Student: What is the target, and where does the binder sit?

Tutor: It is a hydrogenase maturation protease from Rhodobacterales. The site is a hydrophobic patch of helix, bordered by loops and charged residues.

Student: Here is the target sequence: MTLLIGYGNPGRGDDGIGPAFAHWAEAQALPGLTVISDFQLKVEHAIQISEASQVIFVDACIGADRPVTLEPLAPSPSARIDSHSLHPSTVLGLTQLLFDATPPAFILAIAGTSFEMLHDGLSDTAQRNIDIAQTHFLRWFHDAQVTERPTPVEKGSFPAPG

And here is the starting design, an 87-residue minibinder: SDELIEELEEVVEAFEEAAEELIERLERRGRSREEIRAIRILQRPVRRKFRELMRELRRDPGDPETRELARIFINFVKVKVEDYRSR

Co-folded model of the target and the binder:
Amino acid sequence: MTLLIGYGNPGRGDDGIGPAFAHWAEAQALPGLTVISDFQLKVEHAIQISEASQVIFVDACIGADRPVTLEPLAPSPSARIDSHSLHPSTVLGLTQLLFDATPPAFILAIAGTSFEMLHDGLSDTAQRNIDIAQTHFLRWFHDAQVTERPTPVEKGSFPAPG
Amino acid sequence: SDELIEELEEVVEAFEEAAEELIERLERRGRSREEIRAIRILQRPVRRKFRELMRELRRDPGDPETRELARIFINFVKVKVEDYRSR
């Protein structure tokens, strides 16, 4: 099964992108998708990751050149552990360390404008970029799944994941 | 005389103690079963990796790859001990 982890703090403006995307993804009720939403990445996420066929992290970024990117992510040495929060590649490294598991992993980065302490709420830019990311995610998810209804050839097909 | 093995044993013992003490505090505070389960769920993977590292270190004490993995594991467990003790 595919695991989606959306993380970030909804009380810090566009740092709420990850949880907002996770909420949307959960509402789609897609077969084969498990959704986790959290304020930050934690070591305990390595447990769910170790049991997944693949994992996608949904992350907010500031100052990105592109509104949305979806890229493969490699595990990184876990020698650098930040006591405040973990990077996705560090959580993957811990998954490999603790469980000898290296599922295919991806990061869906969605550009926002600011992480300043505000009321709950996303900027207009973040919301538009979330909408773009939804299209990228659905294409990626359908390409990655063992689907019961393959994409019809006559109407075109989505590219295979690269 | 192998300080790495001693440190590995000490840090895992500290982890088990810190986890159980935190669980007791959370129970006294009336915290949810979900929150307590999140602490318990790491105990088995940590014990399993500890046993694997100890087995490999006994078989080939000088293997640099196993020694490096053990140091990374020790550092991770120390961070969790500090986390549990602070909560």
């Amino acid at each position: 099964m595919t695991l989606l982890i959306g993380y970030g703090n909804p009380g810090r403006g566009d740092d709420g992108i990850g949880p907002a995307f996770a909420h949307w993804a959960e509402a789609q009720a897609l077969p084969g998708l498990t959704v986790i939403s959290d304020f930050q990445l934690k070591v305990e996420h390595a447990i769910q990751i170790s049991e997944a066929s693949q994992v996608i992290f949904v992350d907010a970024c500031i100052g990105a050149d592109r509104p949305v990117t979806l890229e493969p992510l490699a595990p990184s040495p876990s020698a650098r552990i930040d006591s405040h929060s973990l990077h996705p590649s560090t959580v993957l490294g811990l998954t490999q360390l603790l469980f000898d598991a290296t599922p295919p992993a991806f990061i869906l980065a969605i550009a926002g404008t600011s992480f300043e302490m505000l009321h709950d709420g996303l900027s207009d830019t973040a919301q538009r970029n979330i909408d773009i990311a939804q299209t990228h995610f659905l294409r990626w998810f359908h390409d990655a799944q063992v689907t019961e209804r393959p994409t019809p050839v006559e109407k075109g097909s989505f590219p295979a994941p690269g | 005389s192998d300080e790495l093995i001693e440190e590995l044993e000490e840090v895992v013992e500290a982890f088990e103690e810190a986890a159980e003490e935190l669980i007791e505090r959370l129970e006294r505070r009336g915290r949810s079963r979900e929150e307590i389960r999140a602490i318990r769920i790491l105990q088995r993977p940590v014990r399993r990796k500890f046993r694997e590292l100890m087995r490999e270190l006994r078989r080939d004490p000088g293997d640099p790859e196993t020694r490096e993995l053990a140091r990374i594991f020790i550092n991770f467990v120390k961070v969790k001990v500090e986390d549990y003790r602070s909560r």

Tutor: Its second and third helices face the site. The structures and outcomes we discuss are all computed, so experiments might show otherwise. Each candidate makes substitutions in the best binder so far, the incumbent, and is compared with it.

Student: What does asparagine 75 to histidine do?

Tutor: Predicted binding is essentially unchanged. Asn75, on the third helix, grazes the target's Ala79 and Ile81, and histidine grazes only Ile81. The starting design remains the incumbent.

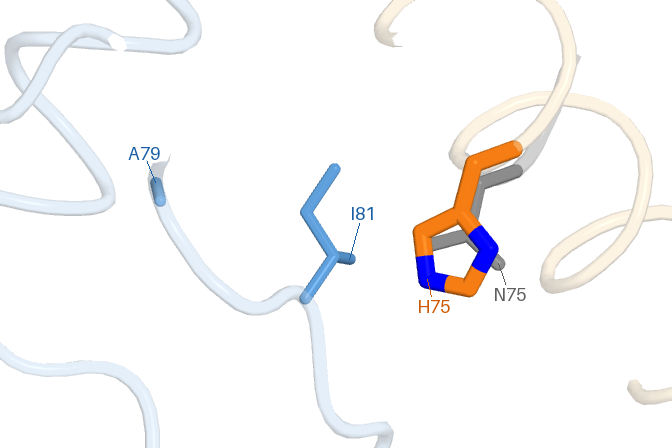
Asparagine 75 to histidine near the target's Ala79 and Ile81, with the old side chain gray, the new one orange and target residues blue. The close-ups each come from a single predicted structure, whose polar contacts are dashed; the discussion ignores those that don't recur across predictions.

Student: And phenylalanine 73 to glycine, with tyrosine 84 to alanine?

Tutor: That candidate underperforms badly in silico, with no reliable placement on the target. Both positions are on the third helix, where Phe73 rests against the target's Leu97 and Leu98 and Tyr84 has no lasting contact. Glycine removes that packing and may destabilize the helix, though the two effects cannot be separated from the loss of tyrosine.

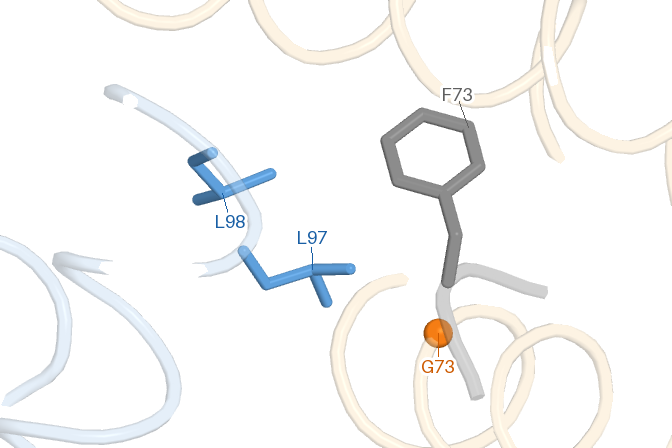
Phenylalanine 73 to glycine, with the target's Leu97 and Leu98.

Student: How about leucine 42 to methionine, with asparagine 75 to glutamate?

Tutor: The modelled interface deteriorates sharply, again leaving no dependable pose. Leu42, on the second helix, lies against the target's Val43 and Glu44. Flexible methionine may fit there less well, or the new charge at 75 may be responsible.

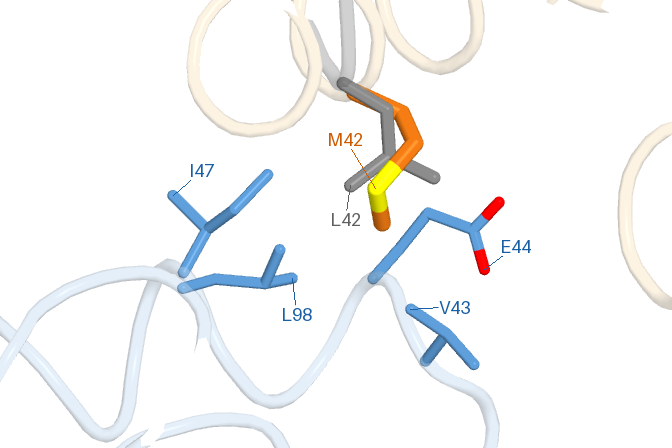
Leucine 42 to methionine, laid onto the earlier pose, with the target's Val43, Glu44, Ile47 and Leu98.

Student: What about phenylalanine 76 to tyrosine?

Tutor: It is predicted to bind worse. Phe76, on the third helix, meets the target's Val43, Ile81, Leu94 and Leu98. Tyrosine loses Ile81, the binder's Leu42 loses Val43, and the binder's Asp83 comes near the target's like-charged Glu44. In this pose, a hydroxyl probably sits poorly among such oily neighbors.

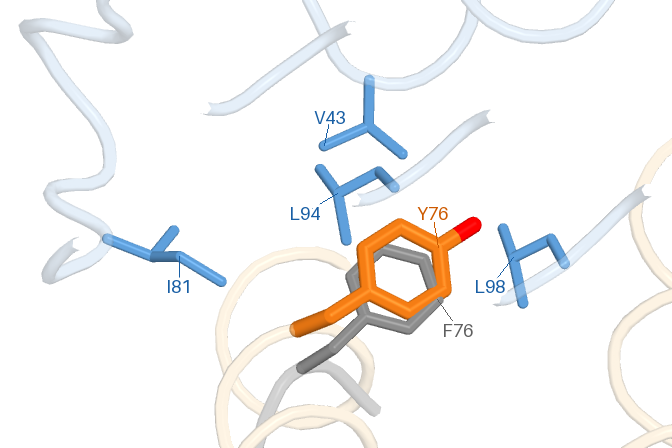
Phenylalanine 76 to tyrosine among the target's Val43, Ile81, Leu94 and Leu98.

Student: And isoleucine 41 to alanine, with tyrosine 84 to methionine?

Tutor: The candidate performs about like the incumbent in silico. Ile41, on the second helix, leans on the target's Ile47, which alanine only brushes, and neither side chain at 84 engages the target. The Ile47 contact seems to matter little here.

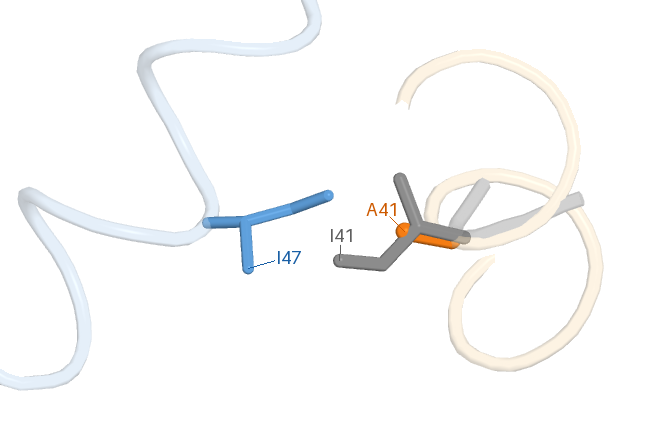
Isoleucine 41 to alanine beside the target's Ile47.

Student: What happens with leucine 42 to tyrosine?

Tutor: It is predicted to diminish binding greatly, and no trustworthy pose emerges. This substitution comes alone, so position 42 is clearly sensitive. The space by the target's Val43 and Glu44 probably suits leucine's compact, branched shape better than a bulky ring.

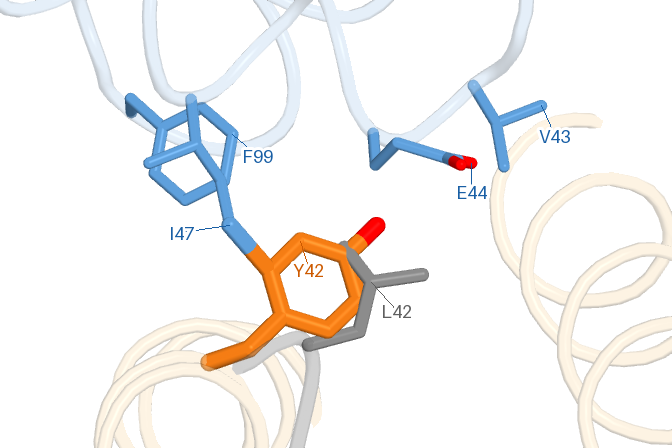
Leucine 42 to tyrosine, with the target's Val43, Glu44, Ile47 and Phe99.

Student: How do aspartate 2 to glycine and phenylalanine 73 to leucine fare?

Tutor: The modelled interface holds level. Position 2 is in a loop and stays clear of the target. Leu73 only skims the target's Leu97 and Leu98, while the binder's Lys49 gains packing against Leu97. So the ring at 73 appears dispensable.

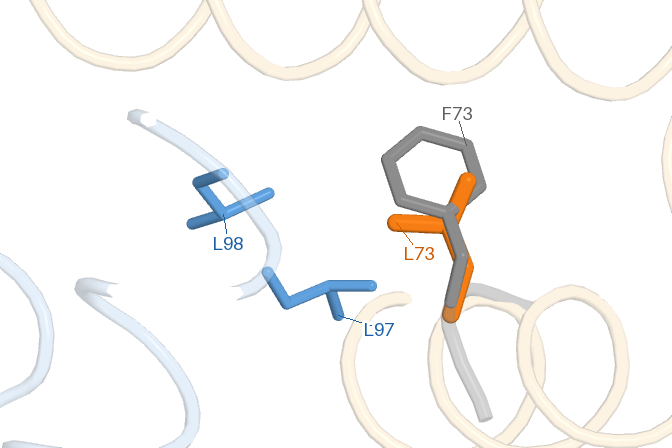
Phenylalanine 73 to leucine near the target's Leu97 and Leu98.

Student: And alanine 38 to tyrosine, with isoleucine 41 to valine?

Tutor: Predicted binding hardly moves. On the second helix, Tyr38 lies against the target's Glu44, which alanine only grazes, and Val41 keeps the contact with the target's Ile47. The added bulk brings no evident benefit, so the starting design stays.

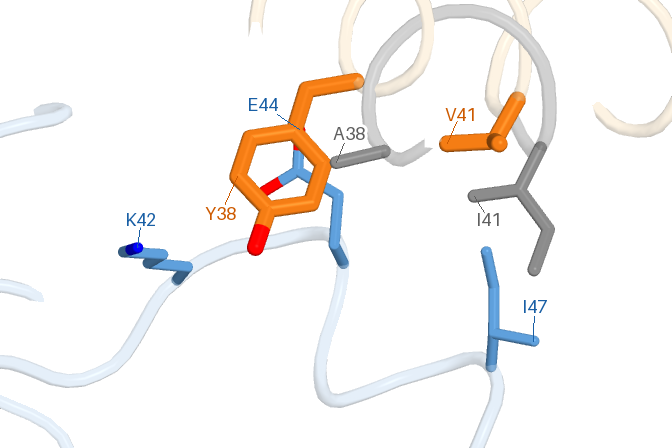
Isoleucine 41 to valine and alanine 38 to tyrosine, with the target's Lys42, Glu44 and Ile47.

Student: What about valine 11 to alanine, with isoleucine 72 to phenylalanine?

Tutor: This candidate outperforms the incumbent in silico and replaces it. Position 11, on the first helix, never engages the target. On the third helix, Ile72 just reaches the target's Ser78 and Leu97, whereas Phe72 settles against Ile81, Gly93, Leu94 and Leu97. Burying that hydrophobic surface is the likely explanation, though the substitution is not tested alone.

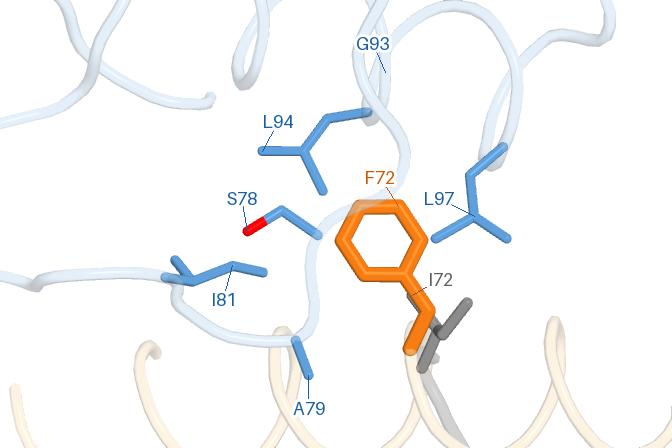
Isoleucine 72 to phenylalanine, with the target's Ser78, Ala79, Ile81, Gly93, Leu94 and Leu97.

Student: And phenylalanine 72 to tryptophan, with phenylalanine 73 to leucine?

Tutor: The modelled interface deteriorates, so the incumbent stays. Trp72 loses the target's Gly93, and Leu73 loses its Leu98. The binder's Lys49 also gives up a hydrogen bond to the target's Leu97 backbone and a salt bridge with Asp100. Since Leu73 is tolerated earlier, I suspect tryptophan is too large for this spot.

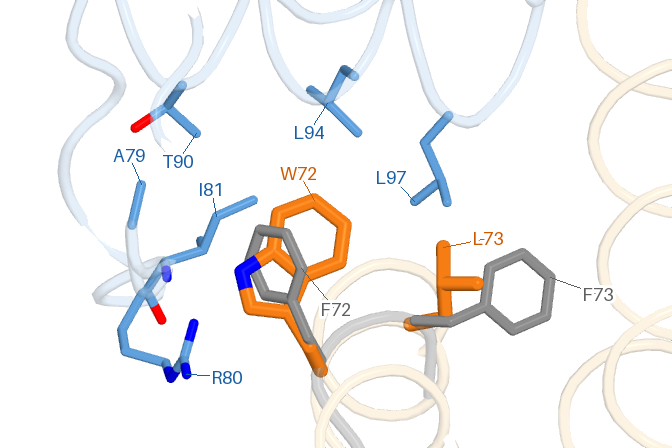
Phenylalanine 72 to tryptophan and phenylalanine 73 to leucine, with the old binder laid onto the new pose by the target's Ala79, Arg80, Ile81, Thr90, Leu94 and Leu97.

Student: What does phenylalanine 76 to leucine do?

Tutor: It is predicted to boost binding, and is carried forward. Both side chains touch the target's Val43, Leu94 and Leu98, so the contacts do not explain the gain. Perhaps leucine fits more easily beside the binder's new Phe72 in this pose.

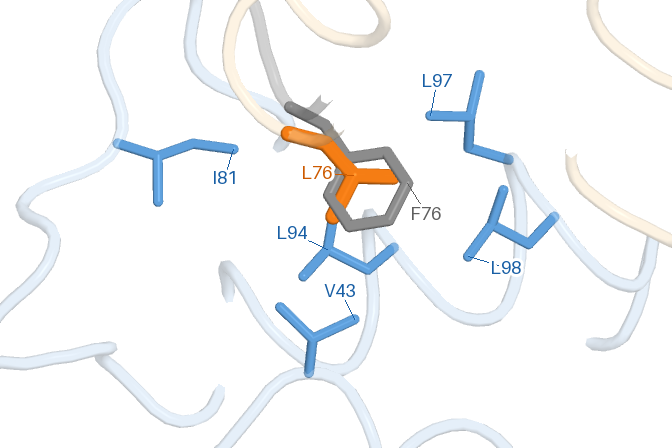
Phenylalanine 76 to leucine, with the target's Val43, Ile81, Leu94, Leu97 and Leu98.

Student: How about proline 45 to alanine, with aspartate 83 to glutamate?

Tutor: The modelled interface improves, and both join the incumbent. Ala45 keeps proline's contacts with the target's Leu98 and Phe99, and Glu83, on the third helix, remains near the target's Glu44. The binder's Ile41 gains Phe99, while its Lys49 loses the Asp100 salt bridge and its Phe73 loses Leu98. That mixture settles little, but both new residues favor helices, and removing proline may steady the second helix.

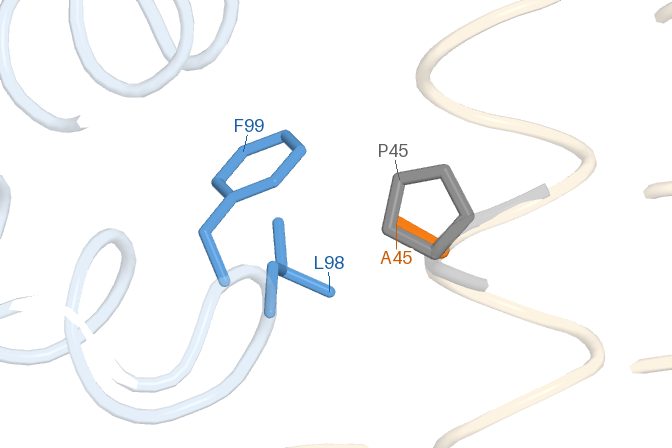
Proline 45 to alanine beside the target's Leu98 and Phe99.

Student: And leucine 76 to phenylalanine, with lysine 80 to methionine?

Tutor: The candidate is predicted to bind better and becomes the incumbent. The pose shifts. Lys80, on the third helix, touches the target's Val43 and forms a salt bridge with Glu44, whereas Met80 takes over Leu76's partners, the target's Val43, Leu94 and Leu98. Phe76 now lies against the target's Ser78, Ala79, Thr90, Gly93, Leu94 and Leu97, and the binder's Glu35 gains a salt bridge with the target's Lys42. The substitutions plausibly cooperate, with methionine filling the hydrophobic patch while the ring covers neighboring surface.

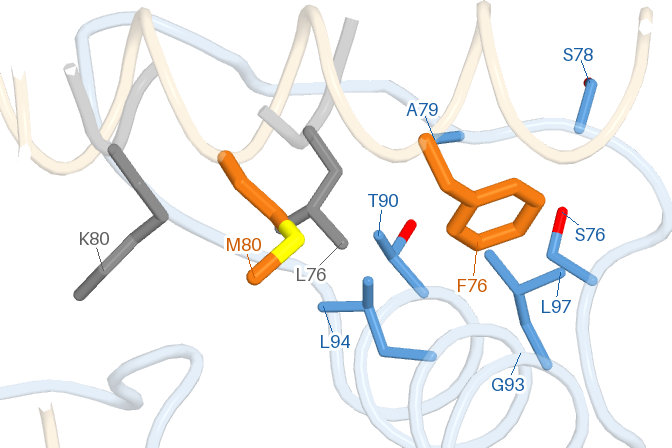
Leucine 76 to phenylalanine and lysine 80 to methionine, with the target's Ser76, Ser78, Ala79, Thr90, Gly93, Leu94 and Leu97.

Student: What about serine 32 to glycine, with alanine 38 to serine?

Tutor: There is no appreciable change in silico, and neither is kept. Position 32, in a loop, stays off the target, and Ser38 touches the target's Glu44 as alanine does. The binder's Arg31 moves away from the target's like-charged Lys42, without evident benefit.

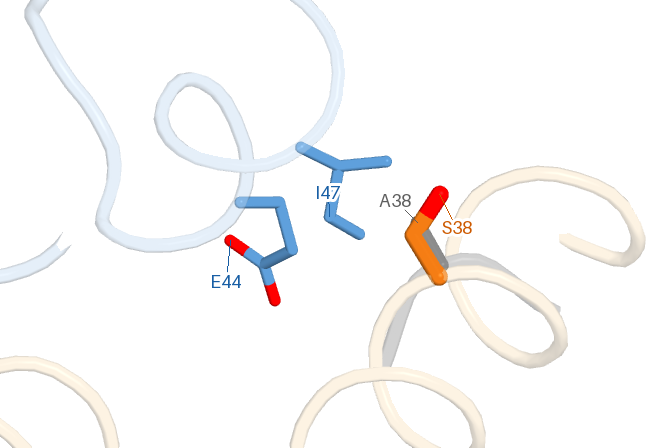
Alanine 38 to serine, with the target's Glu44 and Ile47.

Student: And phenylalanine 73 to glutamate, with phenylalanine 76 to tyrosine?

Tutor: Predicted binding stays about the same, so the incumbent stands. Glu73 still touches the target's Leu97. Tyr76 keeps the ring's contacts and hydrogen bonds to the backbone of the target's Ser76, so the shifted pose gives the hydroxyl a partner, which may be why it is now tolerated. Elsewhere, the binder's Arg48 gains a hydrogen bond to the target's Leu98 backbone, while its Glu35 loses the salt bridge.

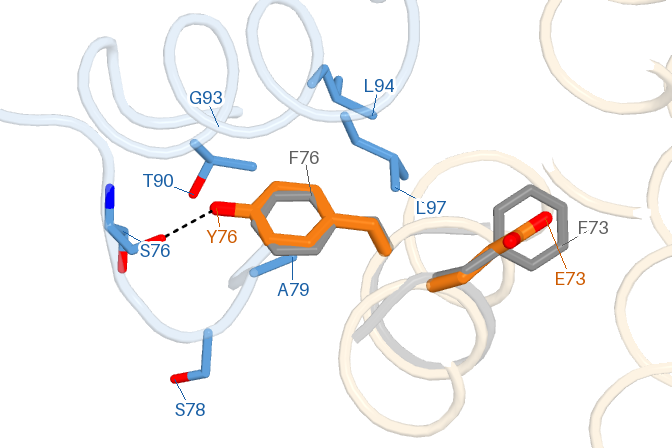
Phenylalanine 76 to tyrosine and phenylalanine 73 to glutamate, with the target's Ser76, Ser78, Ala79, Thr90, Gly93, Leu94 and Leu97.

Student: Which design is best overall?

Tutor: The incumbent, carrying Ala11, Ala45, Phe72, Met80 and Glu83, with position 76 back at phenylalanine. It is predicted to bind far better than the start, with a confidently modelled interface.

Its sequence is: SDELIEELEEAVEAFEEAAEELIERLERRGRSREEIRAIRILQRAVRRKFRELMRELRRDPGDPETRELARFFINFVKVMVEEYRSR

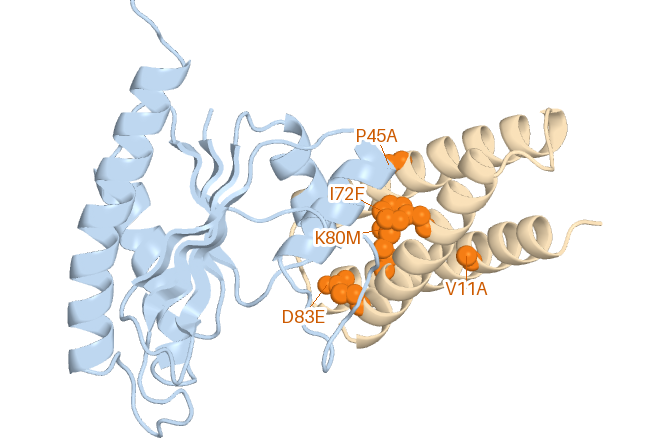
The final complex, with the target pale blue, the binder pale orange and side chains that differ from the start as orange spheres.

Student: So what does this target want from a binder?

Tutor: The predictions favor hydrophobic coverage from two helices. Keep leucine at binder position 42, against the target's Val43, Glu44, Ile47 and Phe99. Place phenylalanine at 72 by the target's Leu97, and pair an aromatic ring at 76, over its Gly93 and Leu94, with methionine at 80, reaching its Val43, Leu94 and Leu98. Alanine at 45 and glutamate at 83 are favored as a pair. Positions 38 and 41 are permissive, and individual salt bridges seem expendable.

The predictions argue against tyrosine at 42, or at 76 when its hydroxyl lacks a partner. With less certainty, since they come paired with other substitutions, avoid tryptophan at 72, glycine at 73, methionine at 42 and glutamate at 75.